The target is a DUF302 domain-containing protein from Flavobacteriaceae, and the sequence shown may be only one domain of it. The binder is a nanobody, and residue numbers simply count along each chain as written.

Target sequence: MKLTVEEKIFNKSFSETFDTIKSRIVNNGFLLLHVIDTKQIVSKHNIEISPLKQLLFFQPKYISQIMLENHLAINDIPLKIVVKYLEDNVTSVSYQNPAKNLLDYNLGNQIGEELMECIDTILKF

Starting nanobody: QVQLVETGGGLVQPGGSLRLSCTASGFTFSNAYMTWYRQAPGKQRELVAVISNGIGVENYTDSVRGRFTISRDNTKNMVYLQMNSLKPEDTAVYYCNVVGYKSWGQGTQVTVSS

Predicted complex (target, then binder):
Amino acid sequence: MKLTVEEKIFNKSFSETFDTIKSRIVNNGFLLLHVIDTKQIVSKHNIEISPLKQLLFFQPKYISQIMLENHLAINDIPLKIVVKYLEDNVTSVSYQNPAKNLLDYNLGNQIGEELMECIDTILKF
Amino acid sequence: QVQLVETGGGLVQPGGSLRLSCTASGFTFSNAYMTWYRQAPGKQRELVAVISNGIGVENYTDSVRGRFTISRDNTKNMVYLQMNSLKPEDTAVYYCNVVGYKSWGQGTQVTVSS
């Protein structure tokens, strides 16, 4: 079991949950770097799954400190939120907790804690 | 083959409590997301609660939040619904299910009446 993965379940549709999170990422000052539509990708290979999208995002203001203190932390950047369909109005949202995930890079818990607070804010709806 | 057997329903007065149980077989229970739904006469089946696999995250429909608790026991392949502060509008047949499975068991009747 991965100790750093966290999950929330929303009583909302997949599309509504995804669109809200995407909008809230941008409205909270993050760059939305990429969206991976996993269902669409695997369907081109004749594999069908339920809807699954992954949002990659980051806040550039932290990059100078990361490069100075421990550039290897870039392996756990950007942040990722995974949105997964469960049922018509039941949606799973999961992510790596950056307060835990970045701890071993000796950046201190300030960057990881600040990023986790941002994720909490993005997902509070 | 997925099999789901609901038990624990009954007649109870308003403000009372019941605990529903669901025995599950035919799939890897510990990997499954489990639900409770209910259906009152003449109404569509509605979600009551959902519980994730092994990390225990839960959600509830608004009308039962704070009164009902979903839980699971992976060693017994069971899911539960503790229903407190029952109201007449909770009267329904209650069904457990696994997320993504489209067939339903017989359910268990809960009747809340004076």

Every structure and every outcome described here was computed, and none has been measured.

The first variant carried two mutations, Val50Arg and Val98Ile. In the starting nanobody, Val50 sat in the second binding loop (CDR2) and packed against the target's Ile9 and Val90. Val98, in the third loop (CDR3), made only slight contact with the target's Glu87.

Predicted binding was strongly reduced, and the working design stayed as it was. The model no longer settled on a reliable placement, so there were no new contacts to read. A likely reason is that arginine put a large, charged side chain where a small greasy one had faced greasy neighbours, but the pair was not separated.

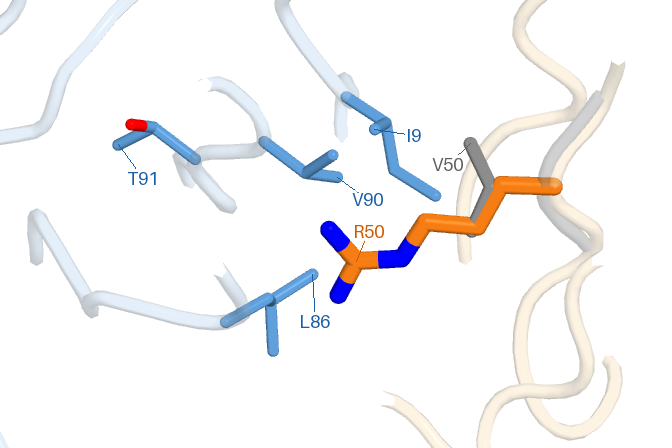
Val50Arg laid onto the earlier design's pose, with the old side chain in gray, the new one in orange and the target's Ile9, Leu86, Val90 and Thr91 in blue. Only one of the repeated predictions is pictured each time, with dashes for its possible hydrogen bonds; only those that persist from model to model count as bonds in the text.

The next variant had a single mutation, Tyr33Phe, in the first binding loop (CDR1). Tyr33 hydrogen-bonded to the target's Glu7 and packed against Glu7, Ile9 and Leu86. Phenylalanine keeps the aromatic ring and gives up only the hydroxyl.

The mutation was predicted to be very harmful, with no dependable binding pose left, and it was not kept. Since the ring was retained, the loss probably reflects the missing hydroxyl and its hydrogen bond to Glu7.

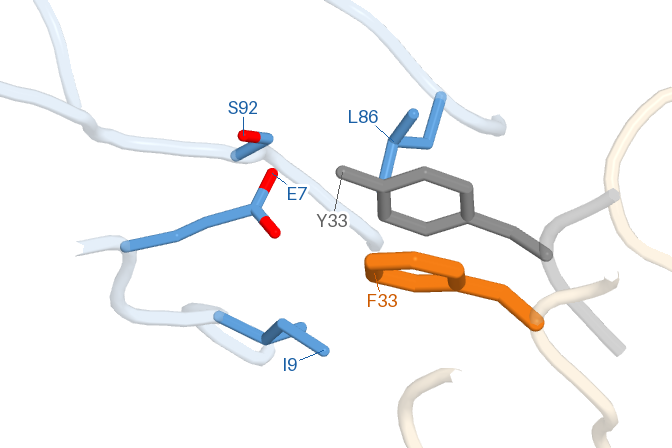
Tyr33Phe, shown with the target's Glu7, Ile9, Leu86 and Ser92.

Two CDR2 mutations came next, Ile55Leu and Asn59Leu. Ile55 made only light contact with the target's Met1 and Glu7. Asn59 packed against Ile9 and used its side chain to hydrogen-bond to that residue's backbone.

Predicted binding was improved, and this variant became the working design. Leu55 now packed firmly on Met1 and Glu7, while Leu59 covered Ile9, Phe10 and Asn11. The costs were the hydrogen bond from Asn59 and the packing of Val50 on Ile9. Broader greasy contact may have outweighed both, though the two mutations cannot be credited separately.

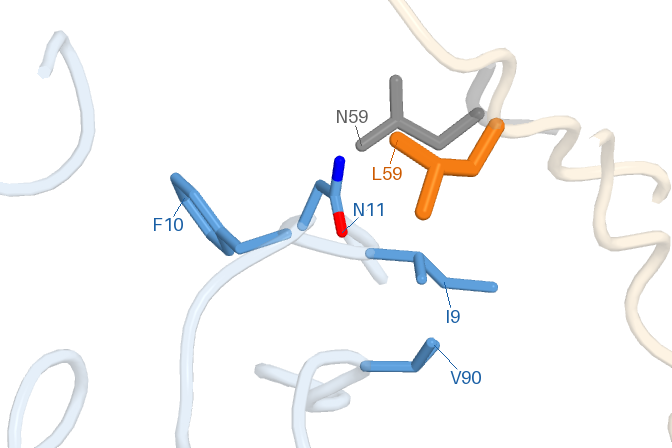
Asn59Leu, shown with the target's Ile9, Phe10, Asn11 and Val90.

Another double variant combined Thr35Lys, in CDR1, with Val99His, in CDR3. Thr35 had no steady contact with the target. Val99 packed against the target's Leu86 and Glu87.

The pair was predicted to be very harmful, and the working design was retained. No trustworthy pose emerged, so the fate of either side chain at the interface is unknown. Both mutations replaced a modest side chain with a larger, more polar one, which may have suited the surroundings poorly, but the result does not say which did the damage.

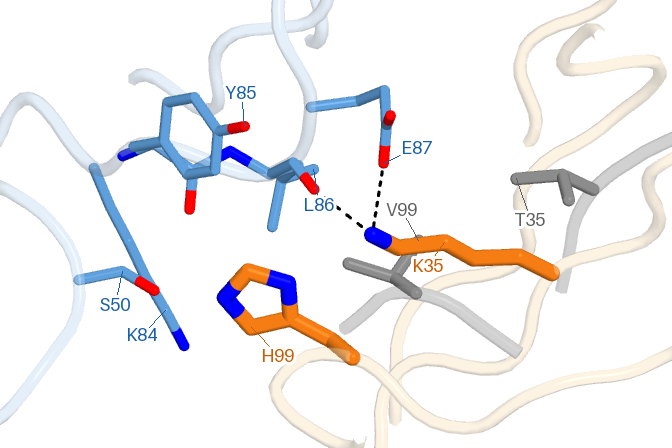
Val99His and Thr35Lys, shown with the target's Ser50, Lys84, Tyr85, Leu86 and Glu87.

Tyr33Glu and Gly54Ser were then tried together. Tyr33 still held its hydrogen bond to the target's Glu7 and its packing on Glu7, Ile9 and Leu86. Gly54, in CDR2, had no steady contact with the target.

Predicted binding was strongly reduced, again without a reliable pose, and neither mutation was carried forward. Glutamate at position 33 would bring a negative charge close to the target's own Glu7, so repulsion is a plausible cause. The contribution of Gly54Ser was not isolated.

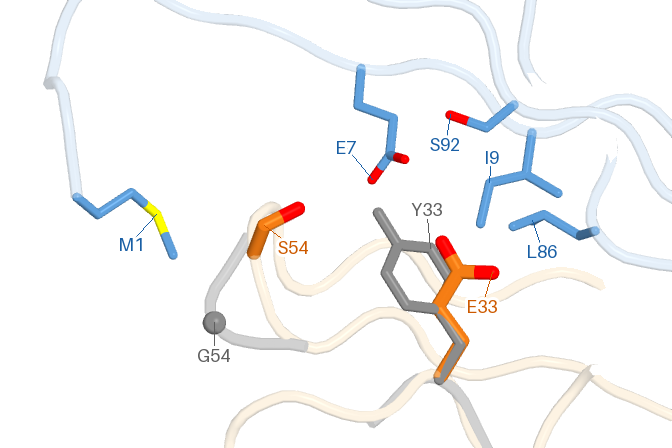
Tyr33Glu and Gly54Ser laid onto the earlier design's pose, with the target's Met1, Glu7, Ile9, Leu86 and Ser92.

The following variant carried Asn53Thr in CDR2. Asn53 grazed the target's Met1 and did little else at the interface.

The mutation was predicted to be harmless, leaving binding essentially unchanged, and the working design kept its asparagine. Thr53 made no steady contact with the target. With so little contact to lose, a neutral result is unsurprising.

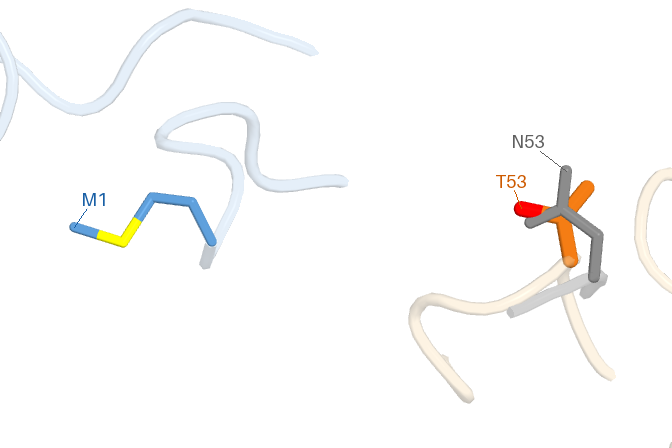
Asn53Thr, shown with the target's Met1.

Gly54Phe and Glu58Thr, both in CDR2, were introduced as a pair. Neither Gly54 nor Glu58 had a steady contact with the target, so the variant exchanged two side chains that were idle at the interface.

The pair was predicted to be helpful and was carried forward into the working design. Phe54 now packed on the target's Leu3, while Thr58 remained without a steady contact. The new greasy contact from phenylalanine is a reasonable explanation, but removing the negative charge of Glu58 could also have played a part.

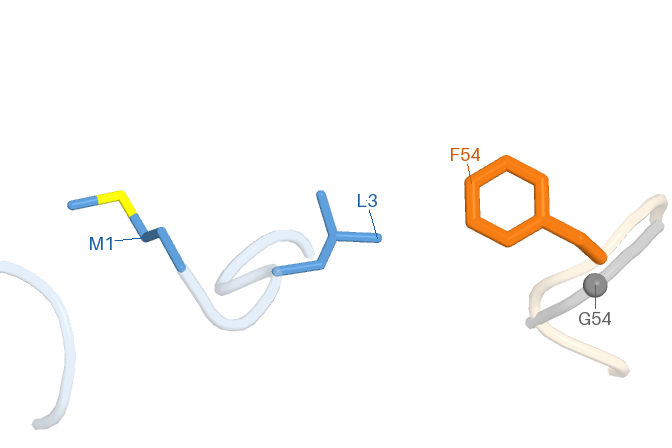
Gly54Phe, shown with the target's Met1 and Leu3.

Val57Trp was tested alone. Val57, also in CDR2, packed against the target's Glu7, Lys8 and Ile9. Tryptophan is greasy too, but far larger.

Predicted binding was strongly reduced, and Val57 stayed in the working design. The model gave no pose worth interpreting. Because both side chains are largely nonpolar, size is the likelier problem: the space that held valine may not accommodate tryptophan.

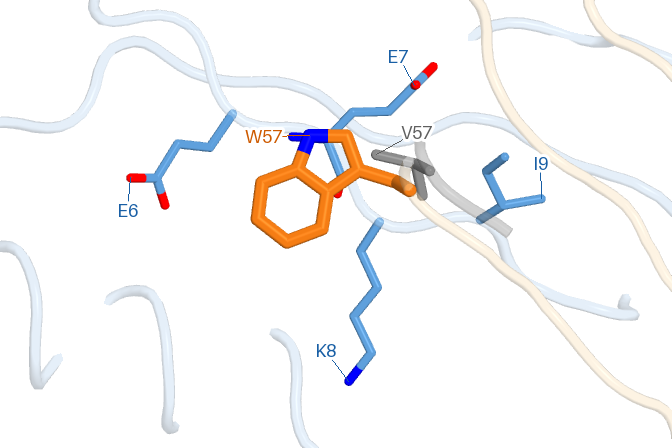
Val57Trp, shown with the target's Glu6, Glu7, Lys8 and Ile9.

The next variant returned to position 50 with Val50Glu. In the working design, Val50 packed on the target's Val90.

This single mutation was predicted to be very harmful and was dropped. The placement was lost, just as it had been when arginine was tried here alongside Val98Ile. A charged side chain beside greasy Val90 is a likely liability, and the two results together suggest that neither sign of charge is welcome.

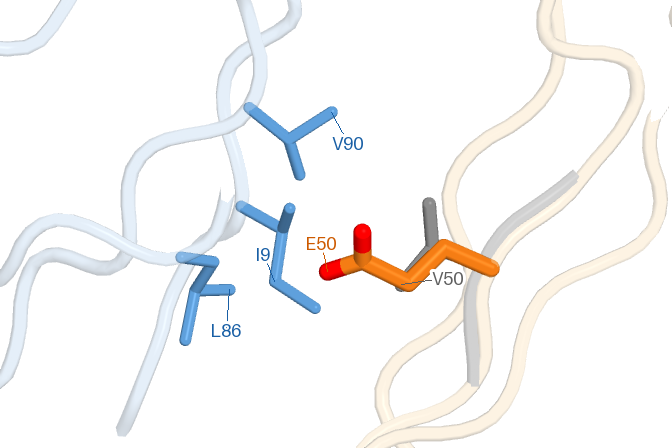
Val50Glu laid onto the earlier design's pose, with the target's Ile9, Leu86 and Val90.

Leu59Phe exchanged one greasy side chain for another at a position already altered. Leu59 packed on the target's Ile9, Phe10 and Asn11.

Predicted binding was reduced, though the model still offered a pose, and leucine was kept. Phe59 held on to Ile9 and Asn11 but lost Phe10, and elsewhere the binder's Val99 no longer packed on Glu87. The bulkier, more rigid ring probably fitted this patch less well than flexible leucine.

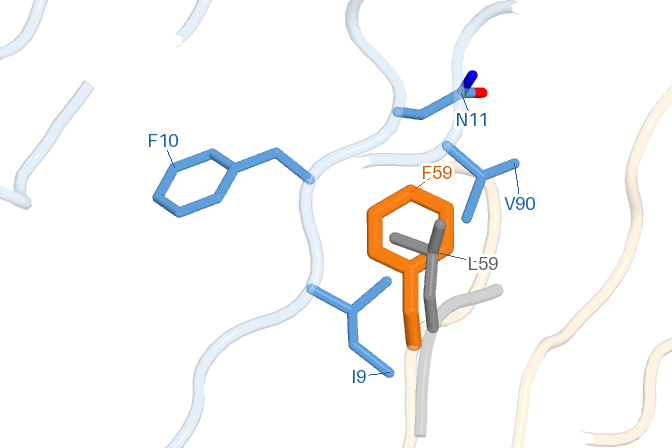
Leu59Phe, shown with the target's Ile9, Phe10, Asn11 and Val90.

Lys102Ser changed a CDR3 residue that had no steady contact with the target. The mutation removed a positive charge and shortened the side chain.

Predicted binding was unchanged, and the working design kept Lys102. Ser102 made no steady contact either, which fits a position that lies outside the working interface.

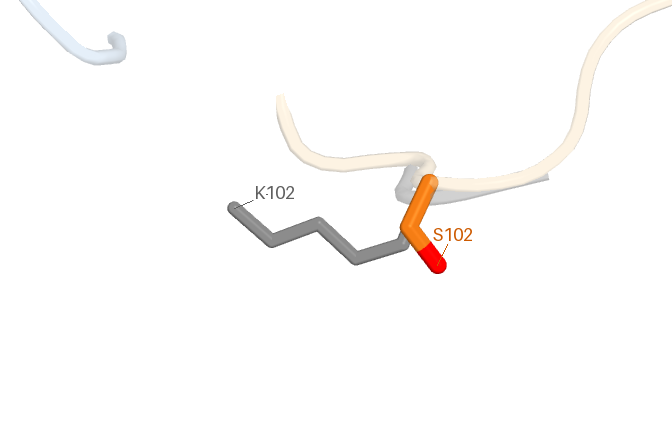
Lys102Ser, with no target residue close enough to be drawn.

Another variant carried Gly100Phe in CDR3. Having no side chain, Gly100 made only light contact with the target's Leu86 and Glu87, so phenylalanine offered a large new surface.

The mutation was predicted to be harmful, and glycine stayed. That happened even though Phe100 packed on the target's Ser50, Tyr85 and Leu86, and the binder's Ser52 gained a hydrogen bond to Glu7. The contacts alone do not explain the loss; the added bulk may carry a cost that they do not show.

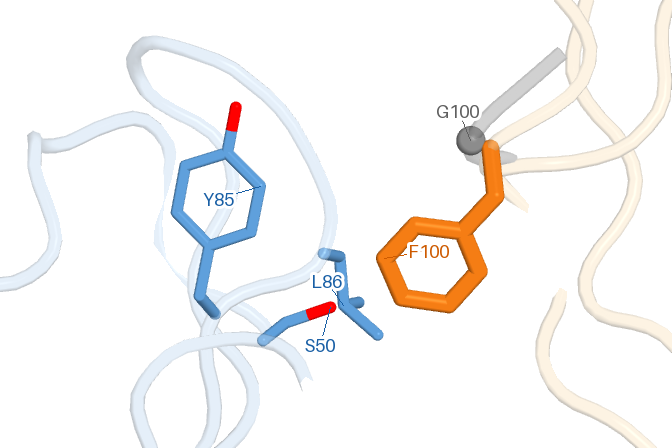
Gly100Phe, shown with the target's Ser50, Tyr85 and Leu86.

Gly100Tyr was tried at the same position, replacing the same lightly touching glycine. It differs from the phenylalanine variant by a hydroxyl, which adds a chance to hydrogen-bond.

Predicted binding was again reduced, and the working design did not change. Tyr100 packed on Ser50, Tyr85 and Leu86, and its side chain hydrogen-bonded to the backbone of the target's Tyr85. Even that extra bond did not rescue the variant, which fits the idea that a large side chain is unwelcome here, whatever it touches.

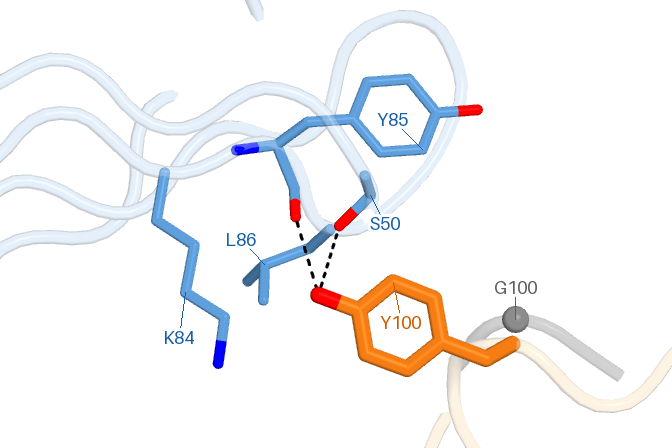
Gly100Tyr, shown with the target's Ser50, Lys84, Tyr85 and Leu86.

Tyr33Met came next. Tyr33 was still hydrogen-bonded to the target's Glu7 and packed on Glu7, Ile9 and Leu86. Methionine is greasy and flexible, but it has neither the hydroxyl nor the ring.

The mutation was predicted to be very harmful, no reliable pose survived, and tyrosine was retained. As with phenylalanine, a greasy side chain was not enough, which again points to the lost hydrogen bond as a probable cause.

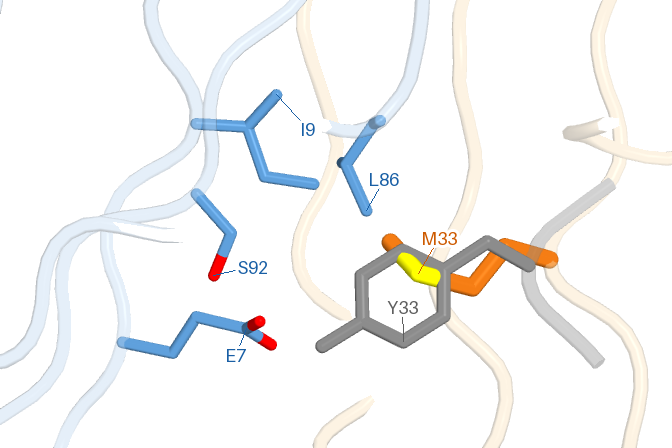
Tyr33Met, shown with the target's Glu7, Ile9, Leu86 and Ser92.

Val99Ala trimmed a CDR3 side chain. Val99 packed on the target's Leu86 and Glu87, and alanine is smaller while remaining nonpolar.

Predicted binding was improved, and Ala99 entered the working design. It only lightly touched Leu86 and Glu87, so the gain did not come from added contact at this position. A smaller side chain may have eased crowding nearby, but the contacts do not establish that.

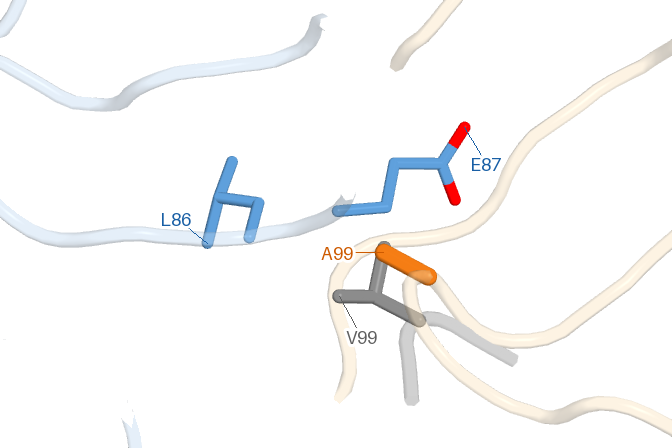
Val99Ala, shown with the target's Leu86 and Glu87.

The next variant carried Asn53Pro, in CDR2. By this stage Asn53 had no steady contact with the target. Proline is more rigid than asparagine and cannot offer the same polar side chain.

The mutation was predicted to be helpful and was carried forward. Pro53 itself made no steady contact, but elsewhere Tyr33 now also packed on the target's Ser92, and Phe54 packed on Met1. Proline may have helped by stiffening the loop, an inference that the contacts permit but do not prove.

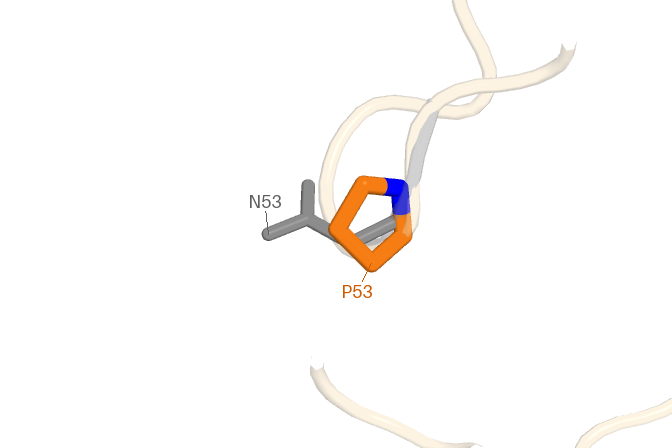
Asn53Pro, with no target residue close enough to be drawn.

That variant was the best of the run, with predicted binding far better than the starting nanobody's. It combined Asn53Pro, Gly54Phe, Ile55Leu, Glu58Thr, Asn59Leu and Val99Ala.

Final nanobody: QVQLVETGGGLVQPGGSLRLSCTASGFTFSNAYMTWYRQAPGKQRELVAVISPFLGVTLYTDSVRGRFTISRDNTKNMVYLQMNSLKPEDTAVYYCNVAGYKSWGQGTQVTVSS

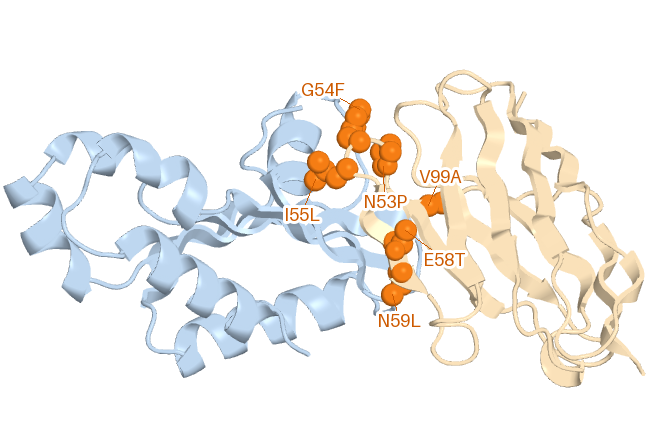
The whole final complex, with the target in pale blue, the binder in pale orange and the side chains that differ from the start as orange spheres.

The predictions favor a binder that sets a mostly greasy surface against the target's Ile9, Leu86 and Val90 while meeting Glu7 and Glu87 with hydrogen bonds. Position 33 appears to need tyrosine, which both packs and bonds to Glu7. Phenylalanine and methionine each failed there alone, and glutamate failed in a pair. In the final model, Ser52 also hydrogen-bonded to Glu7, while Tyr37 and the backbone of Gly100 did so to Glu87; Ser52 and Tyr37 were never varied.

Within CDR2, position 50 favors a compact, uncharged side chain such as valine, and position 57 favors valine over bulky tryptophan. Leucine suits position 59 better than phenylalanine does; its advantage over asparagine was seen only together with Ile55Leu. Phenylalanine at position 54 can reach the target's first few residues, though its benefit was never separated from that of Glu58Thr. Position 53 tolerates threonine and does better with proline, despite making no steady contact itself.

In CDR3, the predictions favor staying small: alanine over valine at position 99, and glycine over phenylalanine or tyrosine at position 100. Position 102 seems free to vary, at least from lysine to serine. The main things to avoid are charge at position 50, loss of the tyrosine at position 33, and bulk at positions 57 and 100. More contact did not always mean better predicted binding.